# Fitting a minibinder to a BMC domain protein

The surface this binder covers lies mostly along one helix of the target, with a neighbouring strand on one side and the end of a second helix on the other. The target is a BMC domain-containing protein from Clostridium, and the binder is a helical minibinder of 92 residues.

Target sequence: MNKSIGIIETLGYTAALIAADMMLKMAYVDIVKIETIGSGLVSTIIEGDIESVKVALEVGAEAARSSGELIGIHSIAKPLLDLKHEVL

Starting binder: SEEEAEELIRKALGHLEAVKQLAKQSPSIRRFYERNPKKIERVVELLEERELEEALEVIEKIIGIEEEEGDENGFQIMRELYEIVEEAYELQ

Folding the sequences together gives this model.
Amino acid sequence: MNKSIGIIETLGYTAALIAADMMLKMAYVDIVKIETIGSGLVSTIIEGDIESVKVALEVGAEAARSSGELIGIHSIAKPLLDLKHEVL
Amino acid sequence: SEEEAEELIRKALGHLEAVKQLAKQSPSIRRFYERNPKKIERVVELLEERELEEALEVIEKIIGIEEEEGDENGFQIMRELYEIVEEAYELQ
Repeated sequence: MNKSIGIIETLGYTAALIAADMMLKMAYVDIVKIETIGSGLVSTIIEGDIESVKVALEVGAEAARSSGELIGIHSIAKPLLDLKHEVL
Repeated sequence: SEEEAEELIRKALGHLEAVKQLAKQSPSIRRFYERNPKKIERVVELLEERELEEALEVIEKIIGIEEEEGDENGFQIMRELYEIVEEAYELQ
């Protein structure tokens, strides 16, 4: 069963790291990846149930804004199947 | 100002605390952290003691290691830390 996905995008690693730490402390989510995507942009991907992801993104966005620059947040609700393996 | 420098030092410590916690869950952060655990601990100690010039020296060594390893995440993580601490040092 696929988990819901959250994505938080920041300018720089400091905002990303601090946001990720806060998300782990305040919600039941896992960090899937933190990586630079070019031009100083850092993408942090989390997973968990949809309610946990929503809580995480809210607290993570606040942490990112207070420690640096938040670019955006996104969520994808629990897909029916792994997106790589399902045609719907 | 000295208050601005203190705020930057707290930000730098938060940056490193986050690295330590994320190493528990992120394989890429874990690889970076485990390559440099004692040096990272030393940077934390130096920042807590406000020995900023020595902290910058250790951070620069880690940057060199990460650059040689080709770890773009580790390199950028530590370069950004360097910039924060360097700014704090210049404000003192």

Every structure and binding outcome here is a computed prediction, with nothing measured. The binder meets the target mainly through its helices 1 and 4. Each mutant carries substitutions in the binder and is compared with the running best, which begins as the starting design.

## 1. K11E+A18V

Is K11E+A18V a gain or a loss for binding? Seemingly a large loss, with no reliable bound structure predicted.

In the starting design, K11 on helix 1 lies against target T14 and hydrogen-bonds to the backbone of target S67, while A18 sits against target L17 and D21. Glutamate reverses the lysine's charge, and valine adds branching where there may be little room. Either substitution could be responsible.

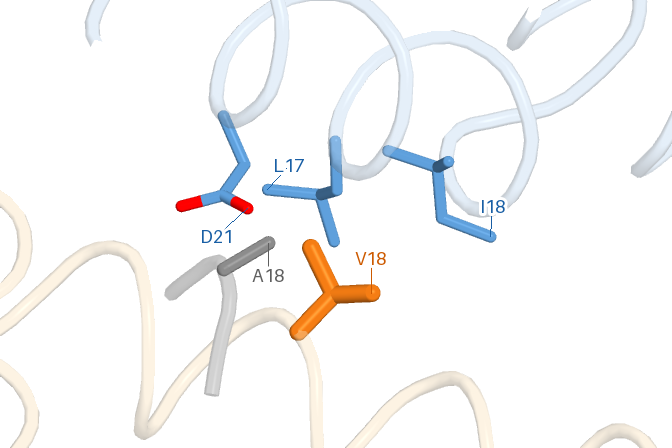
A18V is shown near target L17, I18 and D21, with the old side chain gray, the new one orange and target residues blue. Each close-up shows one of several predicted models, with close polar atoms joined by dashes; only those that persist from model to model count as bonds in the text.

## 2. E72R

If the running best acquires E72R, which way does predicted binding move? Sharply downward, most likely.

E72 on helix 4 only grazes target T36, yet with arginine there the model cannot place the binder with confidence. The charge reversal may matter, but so faint a contact does not explain the result.

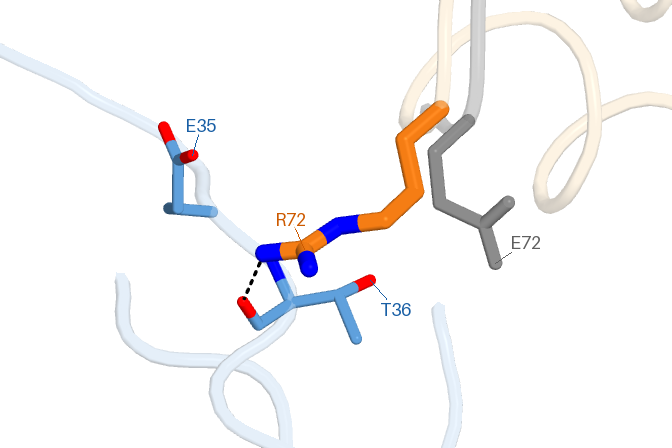
E72R is shown near target E35 and T36.

## 3. Q21L+N73H

Can Q21L+N73H be regarded as beneficial for engaging the target? No, it is predicted to make little difference.

Binder L21 keeps the glutamine's contact with target D21 and adds target L24, while binder L22 picks up target I31. Binder H73 still packs against and hydrogen-bonds to target Y13, but trades the asparagine's bond to the target I34 backbone for contact with target E35. Both substitutions may be neutral, or they may cancel. The starting design remains the running best.

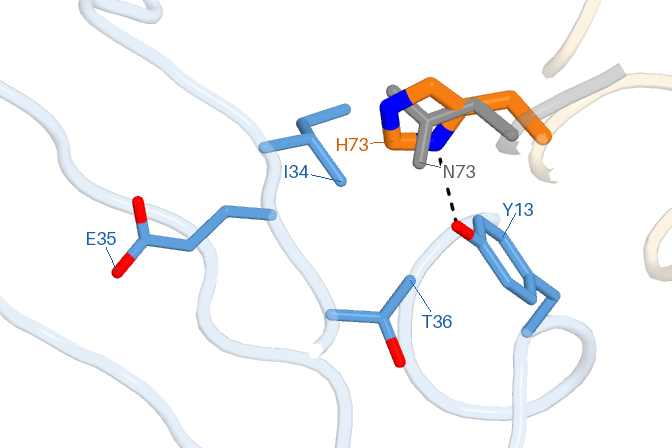
N73H is shown among target Y13, I34, E35 and T36.

## 4. Q25E+E72F

Would you call Q25E+E72F a gain or a loss? The prediction is a heavy loss, without a dependable pose.

Q25, in the loop after binder helix 1, normally rests on target L24, a hydrophobic partner that may suit a charged glutamate poorly. However, this mutant also removes binder E72, as did the unsuccessful E72R, so the blame cannot be pinned on position 25.

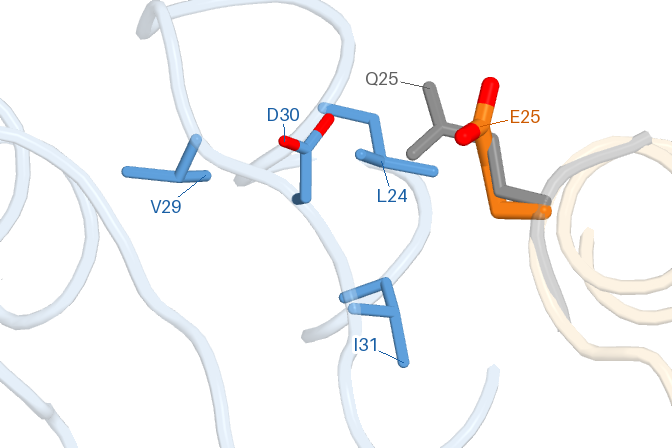
Q25E is shown near target L24, V29, D30 and I31, with the mutant laid onto the earlier design's pose.

## 5. K11T

Suppose the running best takes on K11T: where does binding go? Far downward in the model, which finds no convincing complex.

Threonine is much shorter than lysine and probably cannot both lie along target T14 and reach the backbone of target S67. With binder position 11 changed alone, the result suggests that the lysine's length or positive tip matters. Losing it could also account for the first mutant, leaving A18V unjudged.

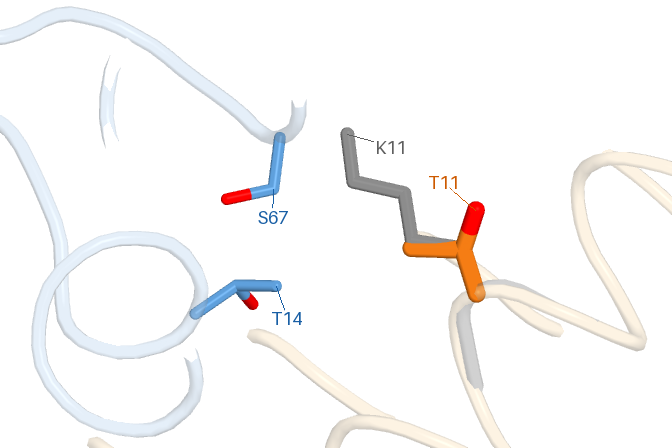
K11T is shown beside target T14 and S67, overlaid on the earlier design's pose.

## 6. E80Y

Does E80Y help the binder engage the target? No, it is predicted to be highly detrimental, and the placement becomes uncertain.

E80 on binder helix 4 nestles against target G12, Y13 and T14, hydrogen-bonding to the backbone of the last two and to the threonine side chain. These residues lie at the start of a target helix, where free backbone NH groups welcome a carboxylate. A bulky tyrosine is unlikely to reproduce that cap.

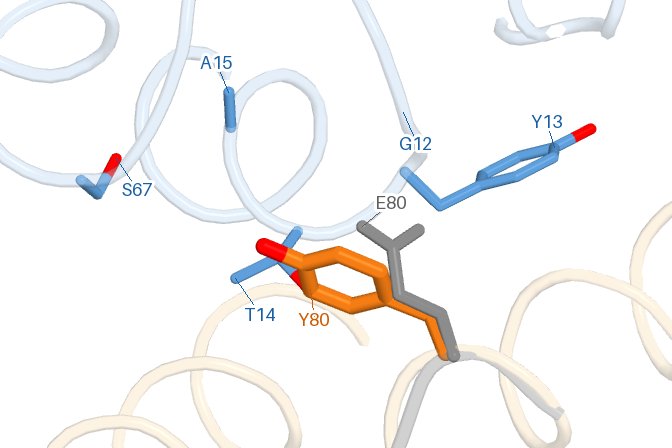
E80Y is shown near target G12, Y13, T14, A15 and S67, overlaid on the earlier design's pose.

## 7. G14S

Is G14S a gain or a loss for binding? Seemingly a gain in the model, and this mutant becomes the running best.

Glycine at binder position 14 scarcely reaches target I18, whereas serine packs against it. The small side chain plausibly fills a gap, and replacing a flexible glycine may also steady helix 1.

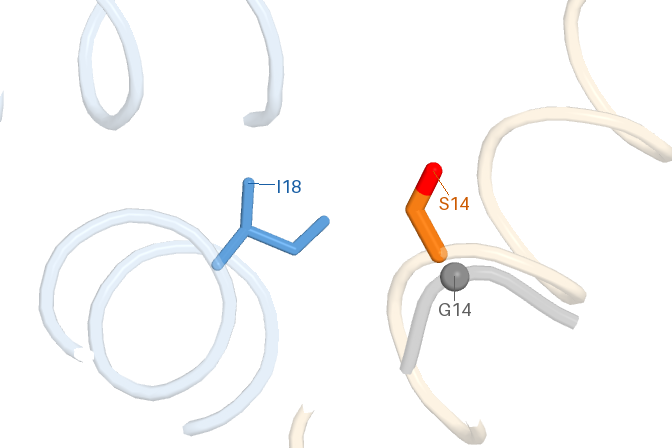
G14S is shown beside target I18.

## 8. L22A

If the running best, now carrying G14S, acquires L22A, which way does binding move? Downward, according to the prediction.

Binder L22 covers a hydrophobic patch made of target L17, A20, I31 and I34. Alanine only brushes two of these, L17 and I34. New hydrogen bonds appear from binder S28 and N73 to the backbone of target I34 and T36 respectively, but they apparently do not repay the lost packing.

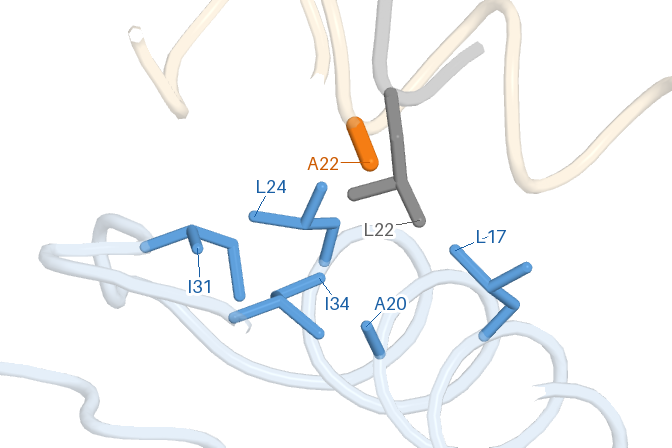
L22A is shown facing target L17, A20, L24, I31 and I34.

## 9. E80R

Can E80R be considered beneficial? No, it is computed to be severely detrimental, leaving no trustworthy bound arrangement.

The binder's glutamate accepts hydrogen bonds at target Y13 and T14. Arginine is a donor and brings positive charge to the already partly positive end of the helix. Together with E80Y, this suggests that the site needs an acceptor of the right size.

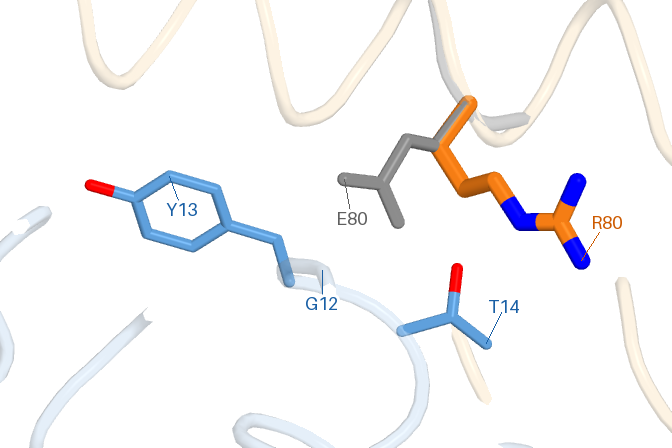
E80R is shown near target G12, Y13 and T14, overlaid on the earlier design's pose.

## 10. H15L

Does H15L come out as a gain or a loss? A large predicted gain, so it joins G14S in the running best.

Binder H15 packs against target T14 and L17 and hydrogen-bonds to the threonine. Leucine keeps both packing partners and gives up the bond. Binder V19 also loses touch with target L17, and binder I84 with target T14, so added contacts do not explain the improvement. More plausibly, leucine is easier to bury here than a polar histidine, and it also favors helix formation.

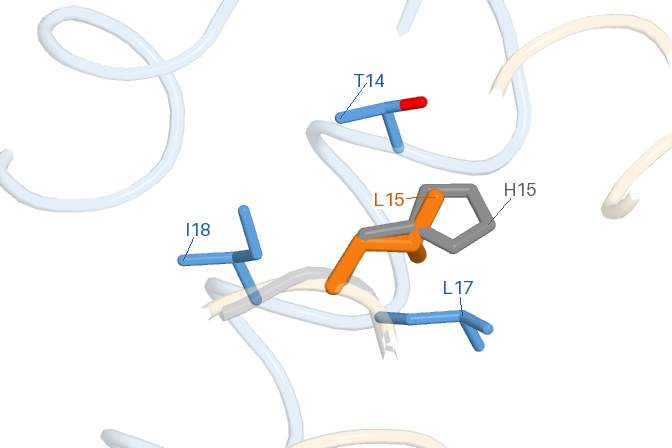
H15L is shown against target T14, L17 and I18.

## 11. I77R+E80F

With I77R+E80F added to the running best, where would binding head? Steeply downward, most likely, as no credible complex is predicted.

Binder I77 lies against target Y13 and L17, a greasy setting for an arginine. Phenylalanine at binder position 80 cannot make the glutamate's side-chain hydrogen bonds. Since both earlier replacements of E80 do as badly on their own, the cost of I77R remains unknown.

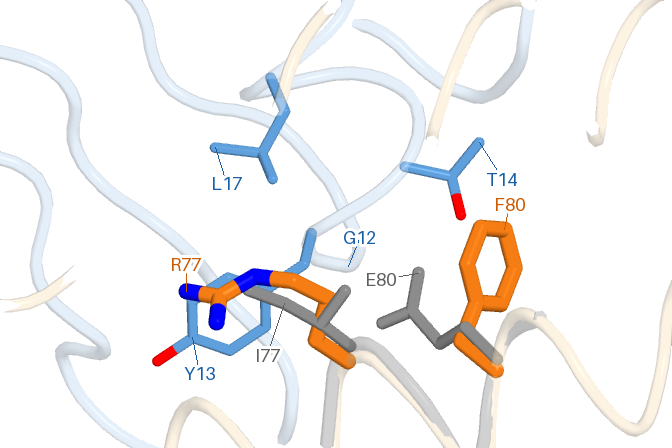
I77R and E80F are shown near target G12, Y13, T14 and L17, overlaid on the earlier design's pose.

## 12. Q76L

Is Q76L good for engagement of the target? No, it is predicted to do great harm, and the model loses its confidence in the pose.

Binder Q76 packs against target Y13, something leucine might also be expected to do. Glutamine's reach or polar tip may matter, but that contact gives no clear explanation.

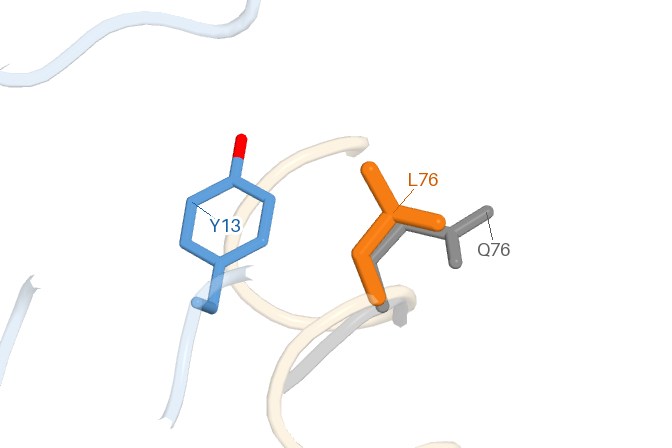
Q76L is shown beside target Y13, overlaid on the earlier design's pose.

## 13. L22I

Would you expect a gain or a loss from L22I? The model points to a large loss, with no well-defined complex.

In the running best, binder L22 rests on target L17 and A20. Isoleucine is equally large and similarly hydrophobic, but branches right next to the backbone. That shape may crowd the interface or strain helix 1, which could be why it fares worse than alanine, which merely leaves a gap.

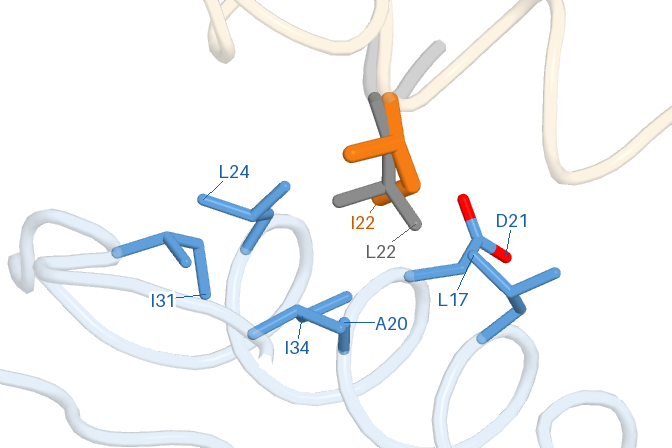
L22I is shown facing target L17, A20, D21, L24, I31 and I34.

## 14. S26Y+N73D

If the running best acquires S26Y+N73D, which direction does predicted binding take? Upward, and both substitutions are carried forward.

Binder S26, in the loop after helix 1, has no consistent partner on the target. Tyrosine reaches the target strand, packing against I31, K33 and I34 and hydrogen-bonding to the I34 backbone. Binder D73 keeps the asparagine's packing and hydrogen bond with target Y13, and binder I84 regains target T14. The ring's new contacts are an appealing explanation, but neither substitution is tested alone.

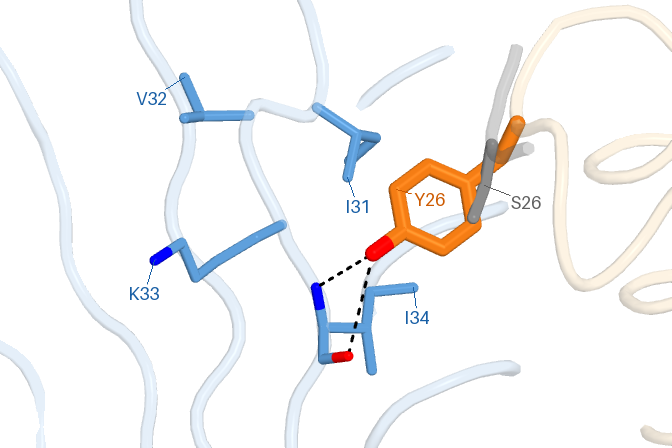
S26Y is shown along target I31, V32, K33 and I34.

## 15. L22M

Can L22M be regarded as beneficial? No, it is expected to weaken binding.

Methionine keeps the leucine's contact with target A20 but exchanges target L17 for L24. Binder Q25 loses target L24, and binder I84 loses target T14. Given the alanine and isoleucine results, the position seems to need leucine's particular shape as well as its hydrophobicity.

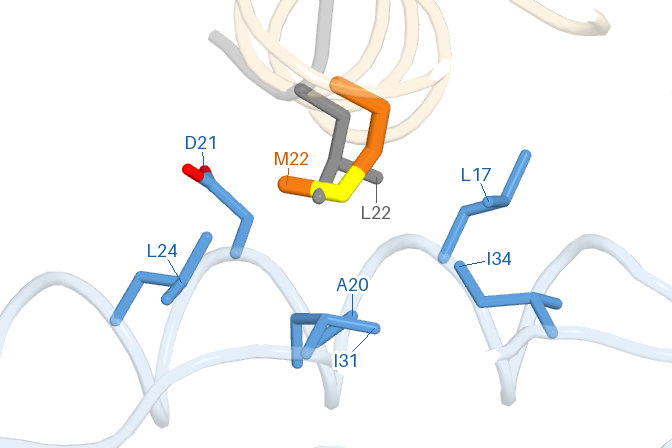
L22M is shown facing target L17, A20, D21, L24, I31 and I34.

## 16. Q21S

Is Q21S a gain or a loss for binding? Seemingly neither; the prediction is a wash, and the glutamine stays.

Binder Q21 packs against target D21, while the shorter serine hydrogen-bonds to it. At a probably exposed edge, competition from water may leave such a bond worth little. The level result with Q21L+N73H also fits a tolerant position.

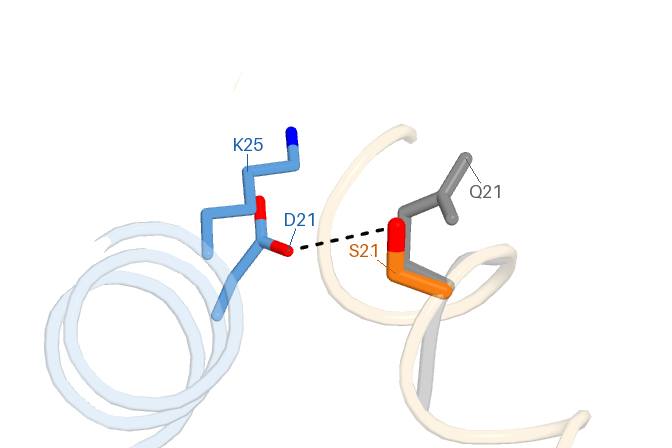
Q21S is shown near target D21 and K25.

## The resulting design

The best design overall carries G14S+H15L+S26Y+N73D. It is predicted to bind far better than the starting design, and its interface is modelled with confidence.

Final binder: SEEEAEELIRKALSLLEAVKQLAKQYPSIRRFYERNPKKIERVVELLEERELEEALEVIEKIIGIEEEEGDEDGFQIMRELYEIVEEAYELQ

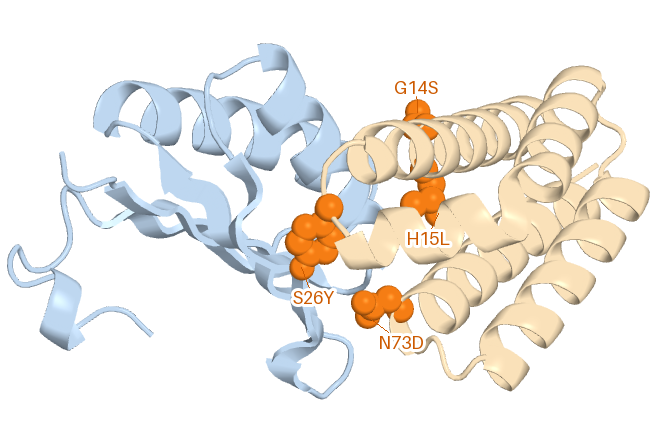
The whole final complex is shown with the target pale blue, the binder pale orange and the side chains that differ from the start as orange spheres.

## What this target wants from a binder

The predictions favor hydrophobic packing along the target helix, held between polar anchors. Binder E80 caps the helix at target Y13 and T14, and binder K11 reaches the backbone of target S67. Leucines at binder positions 15 and 22 flank target L17, while a small serine at binder position 14 meets target I18. Binder Y26 on the target strand and D73 at target Y13 are favored as a pair.

Target Y13 also rests against binder Q76 and I77, both worth keeping, although the isoleucine is never tested alone. Binder position 21 appears to allow some choice.

The predictions discourage aromatic or positive side chains at binder position 80, replacing K11 with a short residue, and smaller, beta-branched or more flexible stand-ins for L22. They also warn against Q76L and E72R, which show that even a lightly engaged position can be costly to change.